# Editing a minibinder against a TnsA endonuclease N-terminal domain-containing protein

The target was a TnsA endonuclease N-terminal domain-containing protein from Weeksellaceae.

Target sequence: MLKFNKRVREISVKSSSLSGVININSVKQPIQFESSLERDFIFLLEFNRDIKQYLEQPLEIVYNDESGKQRKYIPDFIITYYDRPTEIIEIKYESTLKAMKEELQMKFLAAKKYCEKQGFIFKVITDKYIREEKRIELQNSLFLSRYKDFFDNIDKQKSAFPTVNSDLTILYKNIKSLGKVSVRELVNKSTRDENKQAELIFLTWYMVANNYLYANFTERLTLDSLVWLS

Starting minibinder sequence: STVKRAEEFVRNLLRRVESGELDLAPPTVEFLEVVDRILKKGRSSEATVFRGLMRIRKLLPDVDIGGFDDFMREVREELERQ

Structure prediction before any mutation:
């Protein structure tokens, strides 16, 4: 059984090393840094309910390159799911895969062989997947990320949010009774006070961001999006 | 008044979105529109305004909103005197 480091939440804030800007064809065409792409992928992972656990840079794979020289490779992620095989993930720009196909071949072969022995799946995930195919999901995840930690560090502002617990209780009771309803309908059923509507909208997104409510991330989140209990 | 000043900040943010200067997620724009409608009615308490300012600051941490942080401090200090 593979042992993971227990840093799931803290990994999401760990800074990745920024590779220098390097031109393919020397100076004329800069290579984009994978670290920003890896950060985008982390946002997708953070809001994917199918994931049990993920770790950055989970393990080292030793292989020999085409000249016979021993090399070491650390994949970008390992992902454990509730209902499917564990995946080992490498993140790359499509342009980098194209430009460095032969250089990457031995590394990816070694990663694939390692995964076959473990019963894992090796995947290379690109900017096409993260920023194009998952564009809506990424935008929704970035939007919700601002809500996730709102109450973590509420400081010495006594009583600024005196009704939060009762507001959450009301939202929970109403969603339980209503089942699957829009954010707008949930808020309208939960208060008749116009001043509370903005607060309850915010708290509804806070509940989605913190896994108290489900929403469909494949569509742009709006006040008309459906939410339901997890 | 505190409520009118708060609405002016929100209205300016919405103008910057409409002009293309500011690119915000659609549900964030929806939230600002709700806040603007509430503040325009003029019946919000200073405490309600302050909570709104805190939410806006959190949702827009990298947006330059001239005078916003000073205004938020003014409202907080007024509430602490009460």
């Amino acid at each position: 059984m593979l042992k993971f480091n227990k840093r799931v939440r803290e990994i999401s804030v760990k800074s990745s090393s920024l590779s220098g800007v390097i031109n393919i064809n020397s100076v004329k065409q800069p290579i984009q840094f994978e670290s920003s792409l890896e950060r985008d992928f982390i946002f997708l992972l953070e809001f994917n309910r199918d994931i049990k656990q993920y770790l950055e840079q989970p393990l080292e794979i030793v292989y020999n390159d085409e000249s016979g020289k021993q090399r070491k490779y650390i994949p970008d992620f390992i992902i454990t799911y509730y209902d499917r095989p564990t995946e080992i993930i490498e993140i790359k720009y499509e342009s980098t895969l194209k430009a460095m196909k032969e250089e990457l071949q031995m590394k990816f072969l070694a990663a694939k062989k390692y995964c076959e022995k473990q019963g894992f799946i090796f995947k290379v995930i690109t900017d096409k997947y993260i920023r194009e195919e998952k564009r809506i999901e990424l935008q929704n995840s970035l939007f919700l990320s601002r809500y996730k930690d709102f109450f973590d560090n509420i400081d010495k502002q006594k009583s600024a949010f005196p009704t939060v617990n009762s507001d959450l209780t009301i939202l929970y009771k109403n969603i339980k009774s209503l089942g699957k309803v829009s954010v707008r309908e949930l808020v309208n059923k939960s208060t008749r006070d116009e001043n509370k509507q903005a607060e309850l909208i915010f708290l509804t997104w806070y509940m989605v961001a913190n896994n108290y409510l489900y929403a469909n991330f494949t569509e742009r989140l709006t006040l008309d999006s459906l939410v339901w209990l997890s | 008044s505190t409520v009118k000043r708060a609405e002016e900040f929100v209205r300016n943010l919405l103008r910057r979105v409409e002009s293309g200067e500011l690119d915000l997620a659609p549900p964030t724009v929806e939230f600002l529109e709700v806040v603007d409608r509430i503040l325009k009615k003029g019946r919000s308490s200073e405490a309600t305004v302050f909570r709104g300012l805190m939410r806006i600051r959190k949702l827009l941490p990298d947006v330059d909103i001239g005078g916003f942080d000073d205004f938020m401090r003014e409202v907080r200090e007024e509430l602490e005197r009460q």

Every structure and binding outcome here was predicted by computation, and none was measured.

## Round 1: F31I

The starting design was the first baseline, the best design so far against which an edit was compared. Its Phe31, in helix 2, rested against target Ala198 and Phe202. With F31I, predicted affinity fell sharply, and the edit was dropped. The variant could not be placed reliably on the target. Isoleucine is also hydrophobic, so the size and flat shape of the ring probably mattered.

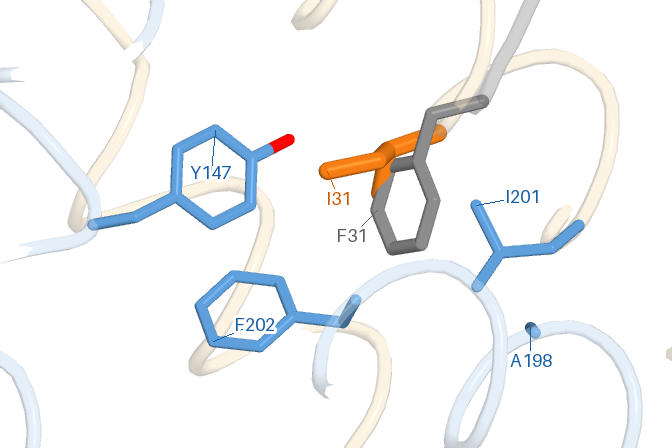
F31I overlaid on the baseline pose near target Ala198 and Phe202, with the old side chain gray, the new one orange and target residues blue. These views use one predicted model apiece and draw its polar contacts as dashes; the text counts only contacts that most of the models share.

## Round 2: P27R

Pro27, early in binder helix 2, lay against target Phe143 and Leu221. The P27R variant showed much poorer predicted binding and was discarded. No dependable binding mode emerged. A long, charged side chain was probably hard to accommodate beside these hydrophobic residues.

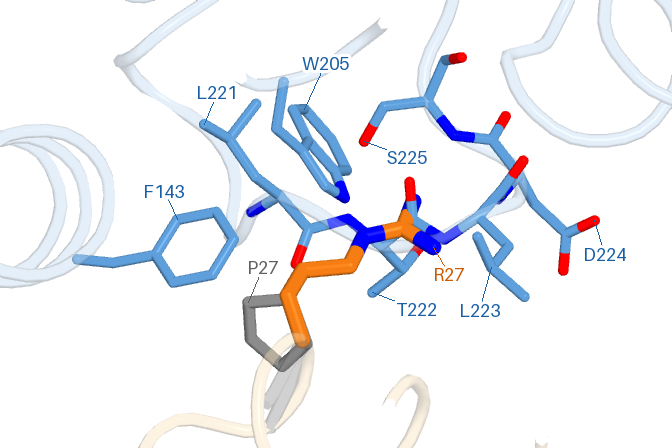
P27R overlaid on the baseline pose, with target Phe143, Trp205 and Leu221 through Ser225.

## Round 3: E30L

Glu30, in binder helix 2, touched target Thr222 and Leu223 and hydrogen-bonded to the Leu223 backbone. For mutant E30L, predicted binding was greatly diminished, so the baseline stood. The modelled complex was uncertain. Leucine's side chain cannot form hydrogen bonds, which suggested that greasy contact alone did not satisfy this target loop.

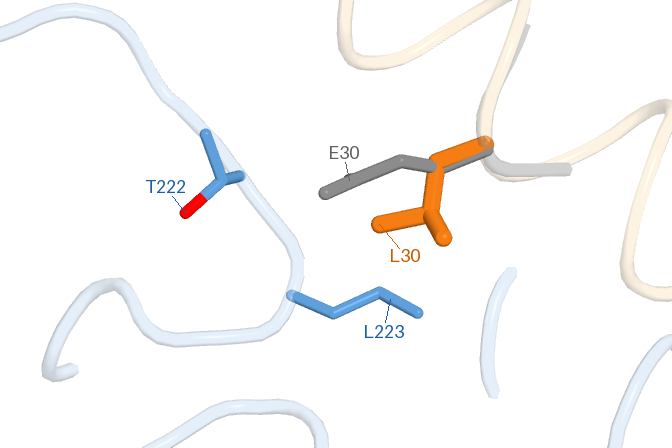
E30L overlaid on the baseline pose beside target Thr222 and Leu223.

## Round 4: E30S

The same binder glutamate, with its bond to the backbone of target Leu223, next became serine. With E30S, computed affinity dropped steeply, and glutamate was retained. Again the binder's placement was unreliable. Serine can form hydrogen bonds, but it was probably too short to reach the loop.

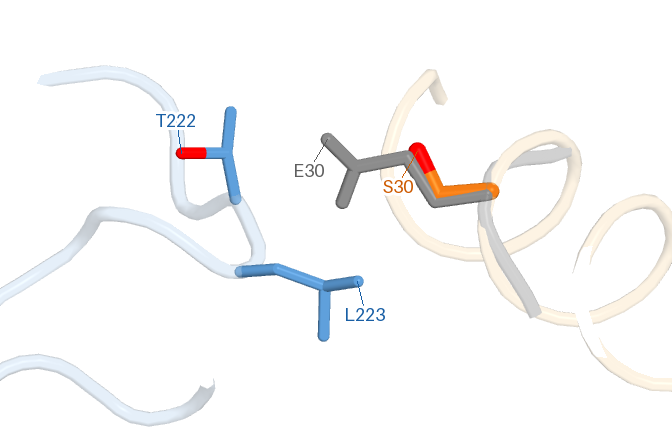
E30S overlaid on the baseline pose beside target Thr222 and Leu223.

## Round 5: F50Q

Phe50, in binder helix 3, leaned on target Gln157. The F50Q variant showed far weaker predicted binding and was rejected. Gln50 made no lasting contact with the target, although binder Pro27 gained one with target Trp205. The ring may have offered a broad packing surface that a flexible, polar side chain could not replace.

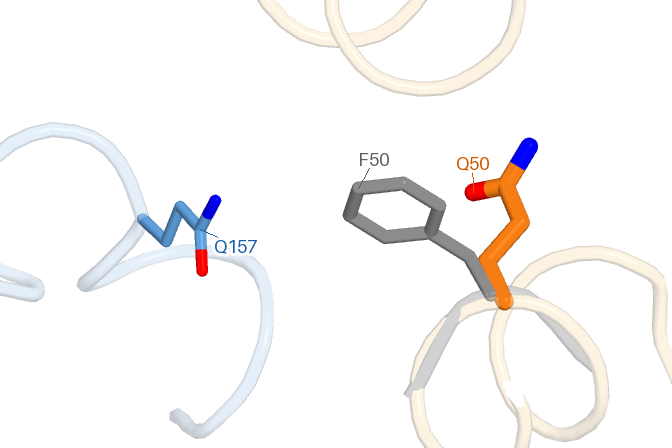
F50Q shown with target Gln157.

## Round 6: P61A

Pro61, in the binder loop after helix 3, sat against target Arg146. For mutant P61A, predicted binding was roughly preserved, and without a gain the baseline was kept. Ala61 only grazed Arg146, so the proline's contact seemed to contribute little.

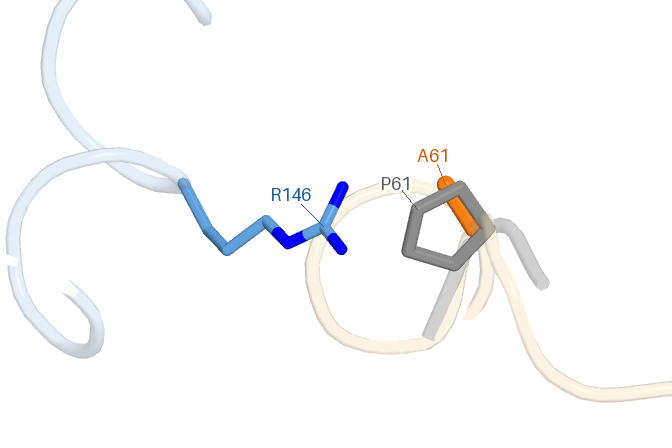
P61A shown with target Arg146.

## Round 7: T48N

Thr48, in binder helix 3, touched target Asn195. With T48N, predicted affinity fell, and the edit was not kept. Asn48 still touched Asn195, so the contacts did not explain the loss. One possibility is that asparagine, generally a poor helix former, suited this position less well.

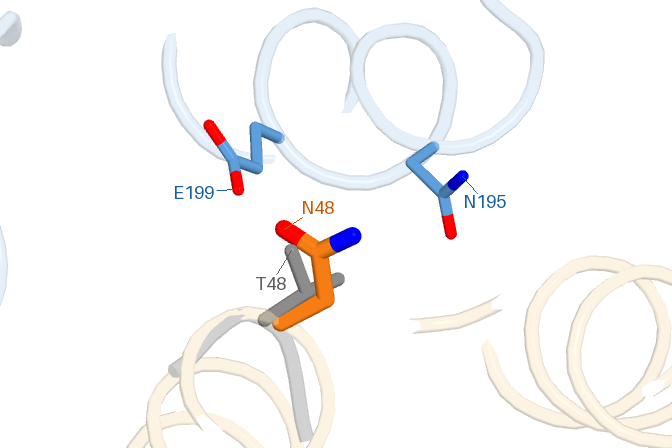
T48N shown with target Asn195 and Glu199.

## Round 8: K41R

Lys41, in binder helix 2, lay along target Glu194 and formed a salt bridge with it. The K41R variant showed poorer predicted binding, so lysine stayed. Arg41 kept both the packing and the salt bridge, and binder Met54 gained contact with target Ala160. Nothing in these contacts accounted for the decline: conserving a charge did not guarantee the same outcome.

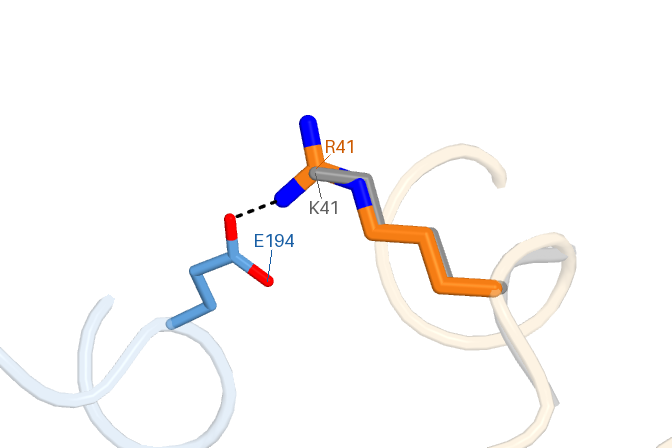
K41R shown with target Glu194.

## Round 9: R76T

Arg76, in binder helix 4, only brushed target Gln157. For mutant R76T, computed binding was severely diminished, and the edit was abandoned. The complex could no longer be modelled with confidence. So faint a contact hardly explained this, and arginine may instead have supported the binder's own fold.

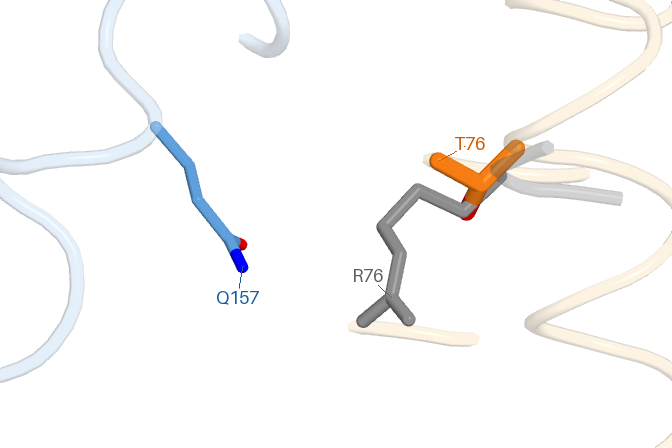
R76T shown with target Gln157.

## Round 10: I38Y

Ile38, in binder helix 2, nestled against target Glu194, Asn195 and Ala198. With I38Y, predicted affinity fell a long way, and the baseline was unchanged. No trustworthy arrangement of the two chains was found. The bulky tyrosine ring probably did not fit where the binder ran close to this target helix.

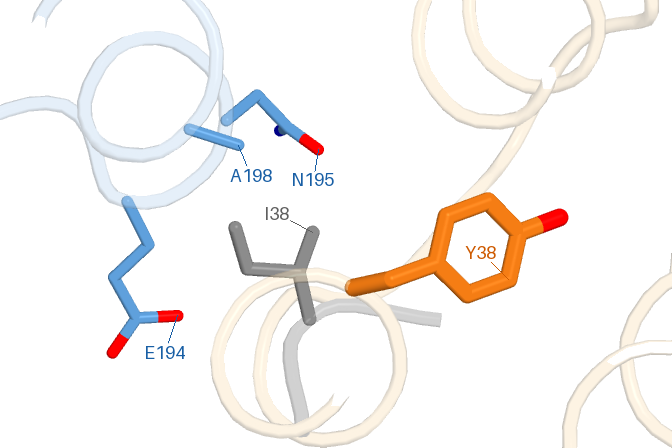
I38Y overlaid on the baseline pose near target Glu194, Asn195 and Ala198.

## Round 11: S44Q

Ser44, in the loop between binder helices 2 and 3, hydrogen-bonded to target Asn195. The S44Q variant showed essentially unchanged predicted binding and was not adopted. Gln44 also hydrogen-bonded to Asn195. The loop apparently had room for a longer side chain that could do the same job.

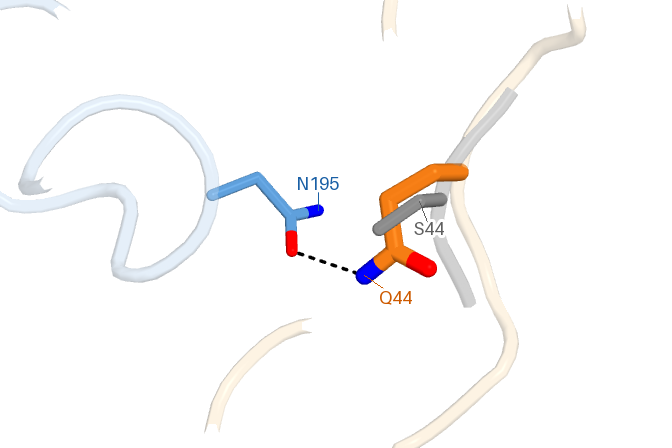
S44Q shown with target Asn195.

## Round 12: S44A

Binder Ser44, the hydrogen-bond partner of target Asn195, then became alanine. For mutant S44A, predicted binding was greatly diminished, and serine remained. Ala44 lost the bond and scarcely reached Asn195, while binder Arg51 gained packing against target Glu199. Taken with the glutamine result, this suggested that hydrogen bonding mattered more than size at position 44.

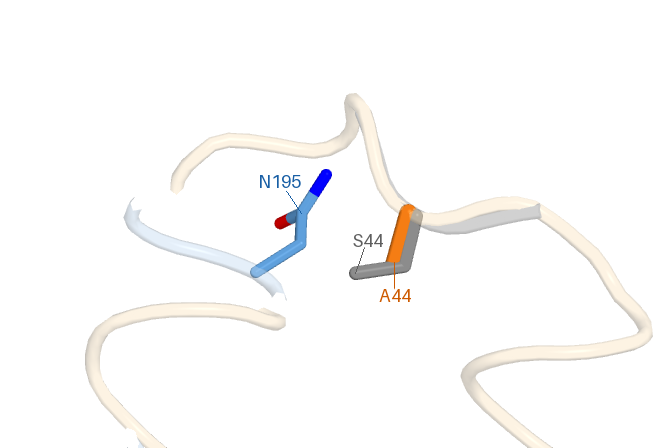
S44A shown with target Asn195.

## Round 13: L59R

Leu59, in binder helix 3, pressed against target Tyr147 and Phe202. With L59R, computed affinity fell sharply, and the edit was discarded. The variant's position on the target was uncertain. Arginine probably brought an unpaired charge into an aromatic patch, and the nearby target Arg146 may have repelled it.

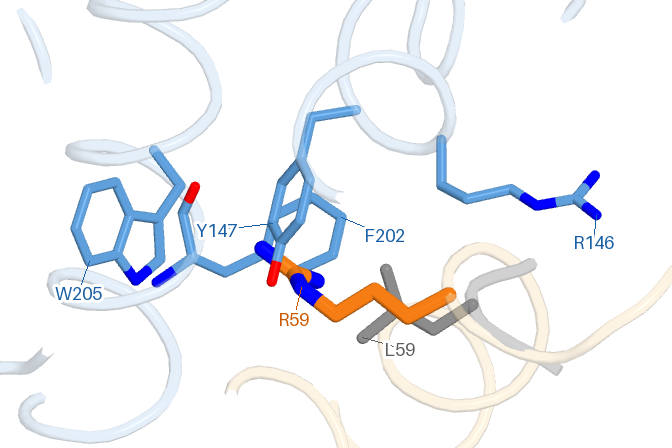
L59R overlaid on the baseline pose among target Arg146, Tyr147, Phe202 and Trp205.

## Round 14: R76L

Binder Arg76, which just skimmed target Gln157, was changed to leucine. The R76L variant showed poorer predicted binding and was set aside. Leu76 had no persistent contact with the target. The loss was smaller than with threonine, perhaps because leucine favors helices more. Both edits removed a positive charge, but the contacts left the cause unresolved.

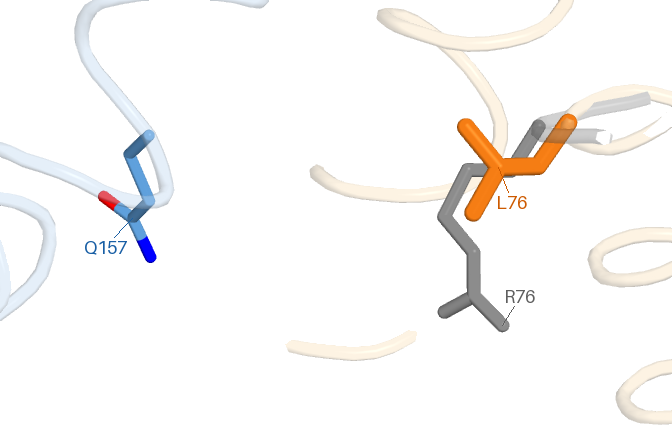
R76L shown with target Gln157.

## Round 15: M54T

Met54, in binder helix 3, touched target Gln157 and Phe161. For mutant M54T, predicted binding was much diminished, so methionine was kept. Thr54 held on to Phe161 but lost Gln157, and binder Pro27 picked up target Trp205. The short, branched threonine probably could not fill the space that methionine had spanned.

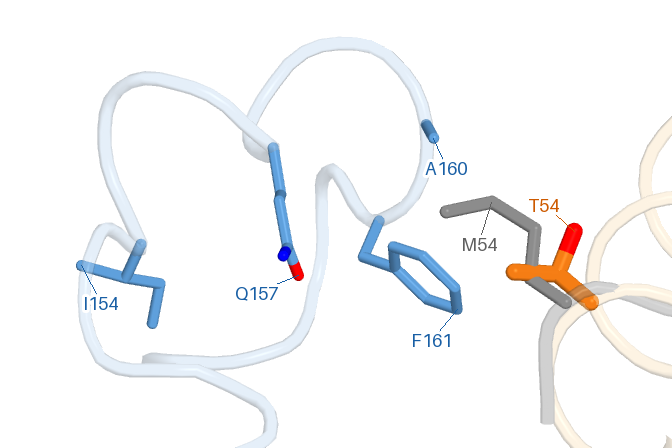
M54T shown with target Ile154, Gln157, Ala160 and Phe161.

## Round 16: E30D

Binder Glu30, which touched target Thr222 and bonded to the Leu223 backbone, was shortened by one methylene group. With E30D, predicted affinity dropped steeply, and the edit was rejected. The binder took up a different pose, in which Asp30 made only glancing contact with target Tyr212. Since leucine, serine and aspartate all fared badly, the site seemed to need both glutamate's reach and its hydrogen-bonding tip.

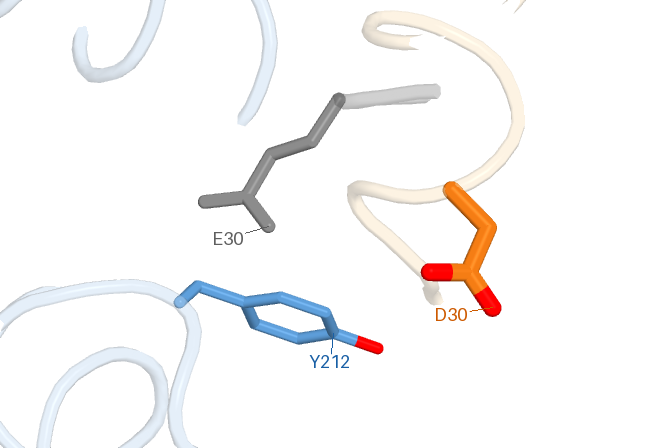
E30D shown with target Tyr212, with the old binder overlaid on the new pose.

## Round 17: P27G

Binder Pro27, which lay against target Phe143 and Leu221, became glycine. The P27G variant showed better predicted binding and became the new baseline. Gly27 had only faint contact with those residues, so added packing at this position did not explain the gain. Given the result with arginine, space may have been tight here, and a smaller or more flexible residue may have let the helix settle.

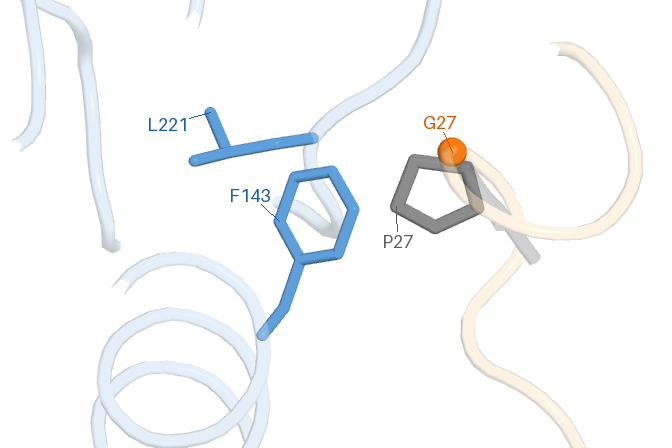
P27G shown with target Phe143 and Leu221.

## Round 18: R55F

In the baseline carrying P27G, Arg55 of binder helix 3 touched target Phe150, Phe161, Glu199 and Phe202. Its salt bridge to Glu199, present in the starting design, was no longer seen. For mutant R55F, predicted binding was enhanced, and the edit was carried forward. Phe55 touched the same residues, and binder Arg51 recovered a hydrogen bond to the backbone of target Ala160 that it had made at the start. A hydrophobic ring probably suited this cluster of phenylalanines better than a charged side chain, while Arg51 still paired with Glu199.

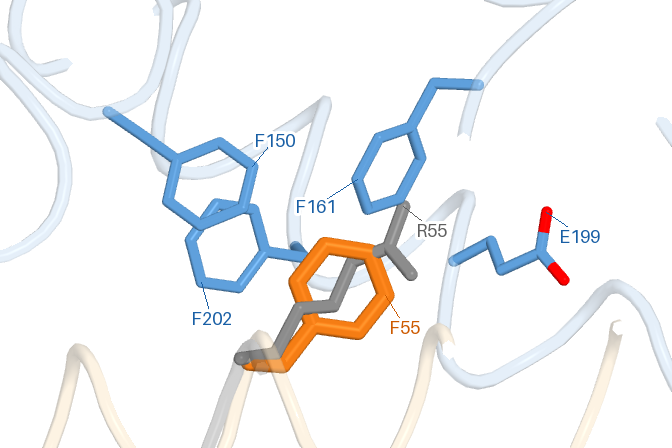
R55F shown with target Phe150, Phe161, Glu199 and Phe202.

## The final design

The best design overall combined P27G and R55F. It was predicted to bind far better than the starting design, and its interface was modelled with confidence.

Final sequence: STVKRAEEFVRNLLRRVESGELDLAPGTVEFLEVVDRILKKGRSSEATVFRGLMFIRKLLPDVDIGGFDDFMREVREELERQ

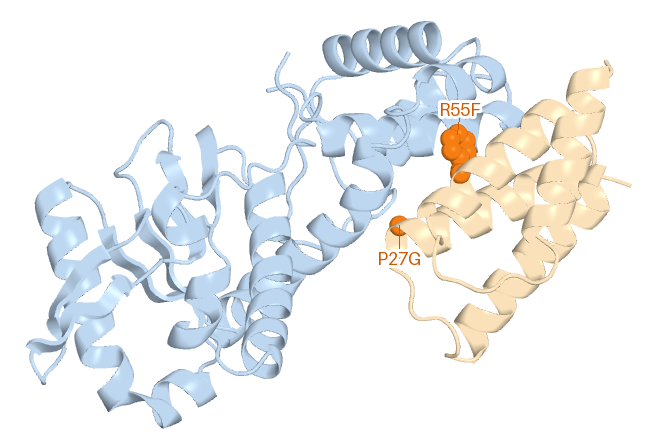
The whole final complex, with the target pale blue, the binder pale orange and the side chains that differ from the start as orange spheres.

## What the target wants from a binder

The predictions favored a hydrophobic center, with binder Phe31, Phe55 and Leu59 gathered around target Phe202 and reaching to Ala198, Phe150, Phe161 and Tyr147. Aromatic rings were preferred at binder positions 31 and 55, and arginine fared worse than the hydrophobic choice at both 55 and 59. Nearby, the binder did best with a compact isoleucine at 38, a ring at 50 and a long methionine at 54.

Around this center, the predictions favored precise polar contacts. Binder position 30 called for glutamate to reach the backbone of target Leu223, and position 44 for a hydrogen-bond partner for target Asn195, either serine or glutamine. Binder Lys41 was preferred to arginine opposite target Glu194, and Thr48 to asparagine beside target Asn195. Binder Arg51, Lys58 and Asp62 formed salt bridges with target Glu199, Asp149 and Arg146, respectively, but were never edited, so their importance remained untested.

Glycine was favored at binder position 27, and position 61 tolerated alanine. The changes the predictions argued against were added bulk at binder positions 27 and 38, charge in the aromatic patch, shorter side chains at 30 and 54, loss of the hydrogen bond at 44, and replacement of Arg76, despite its slight contact with the target.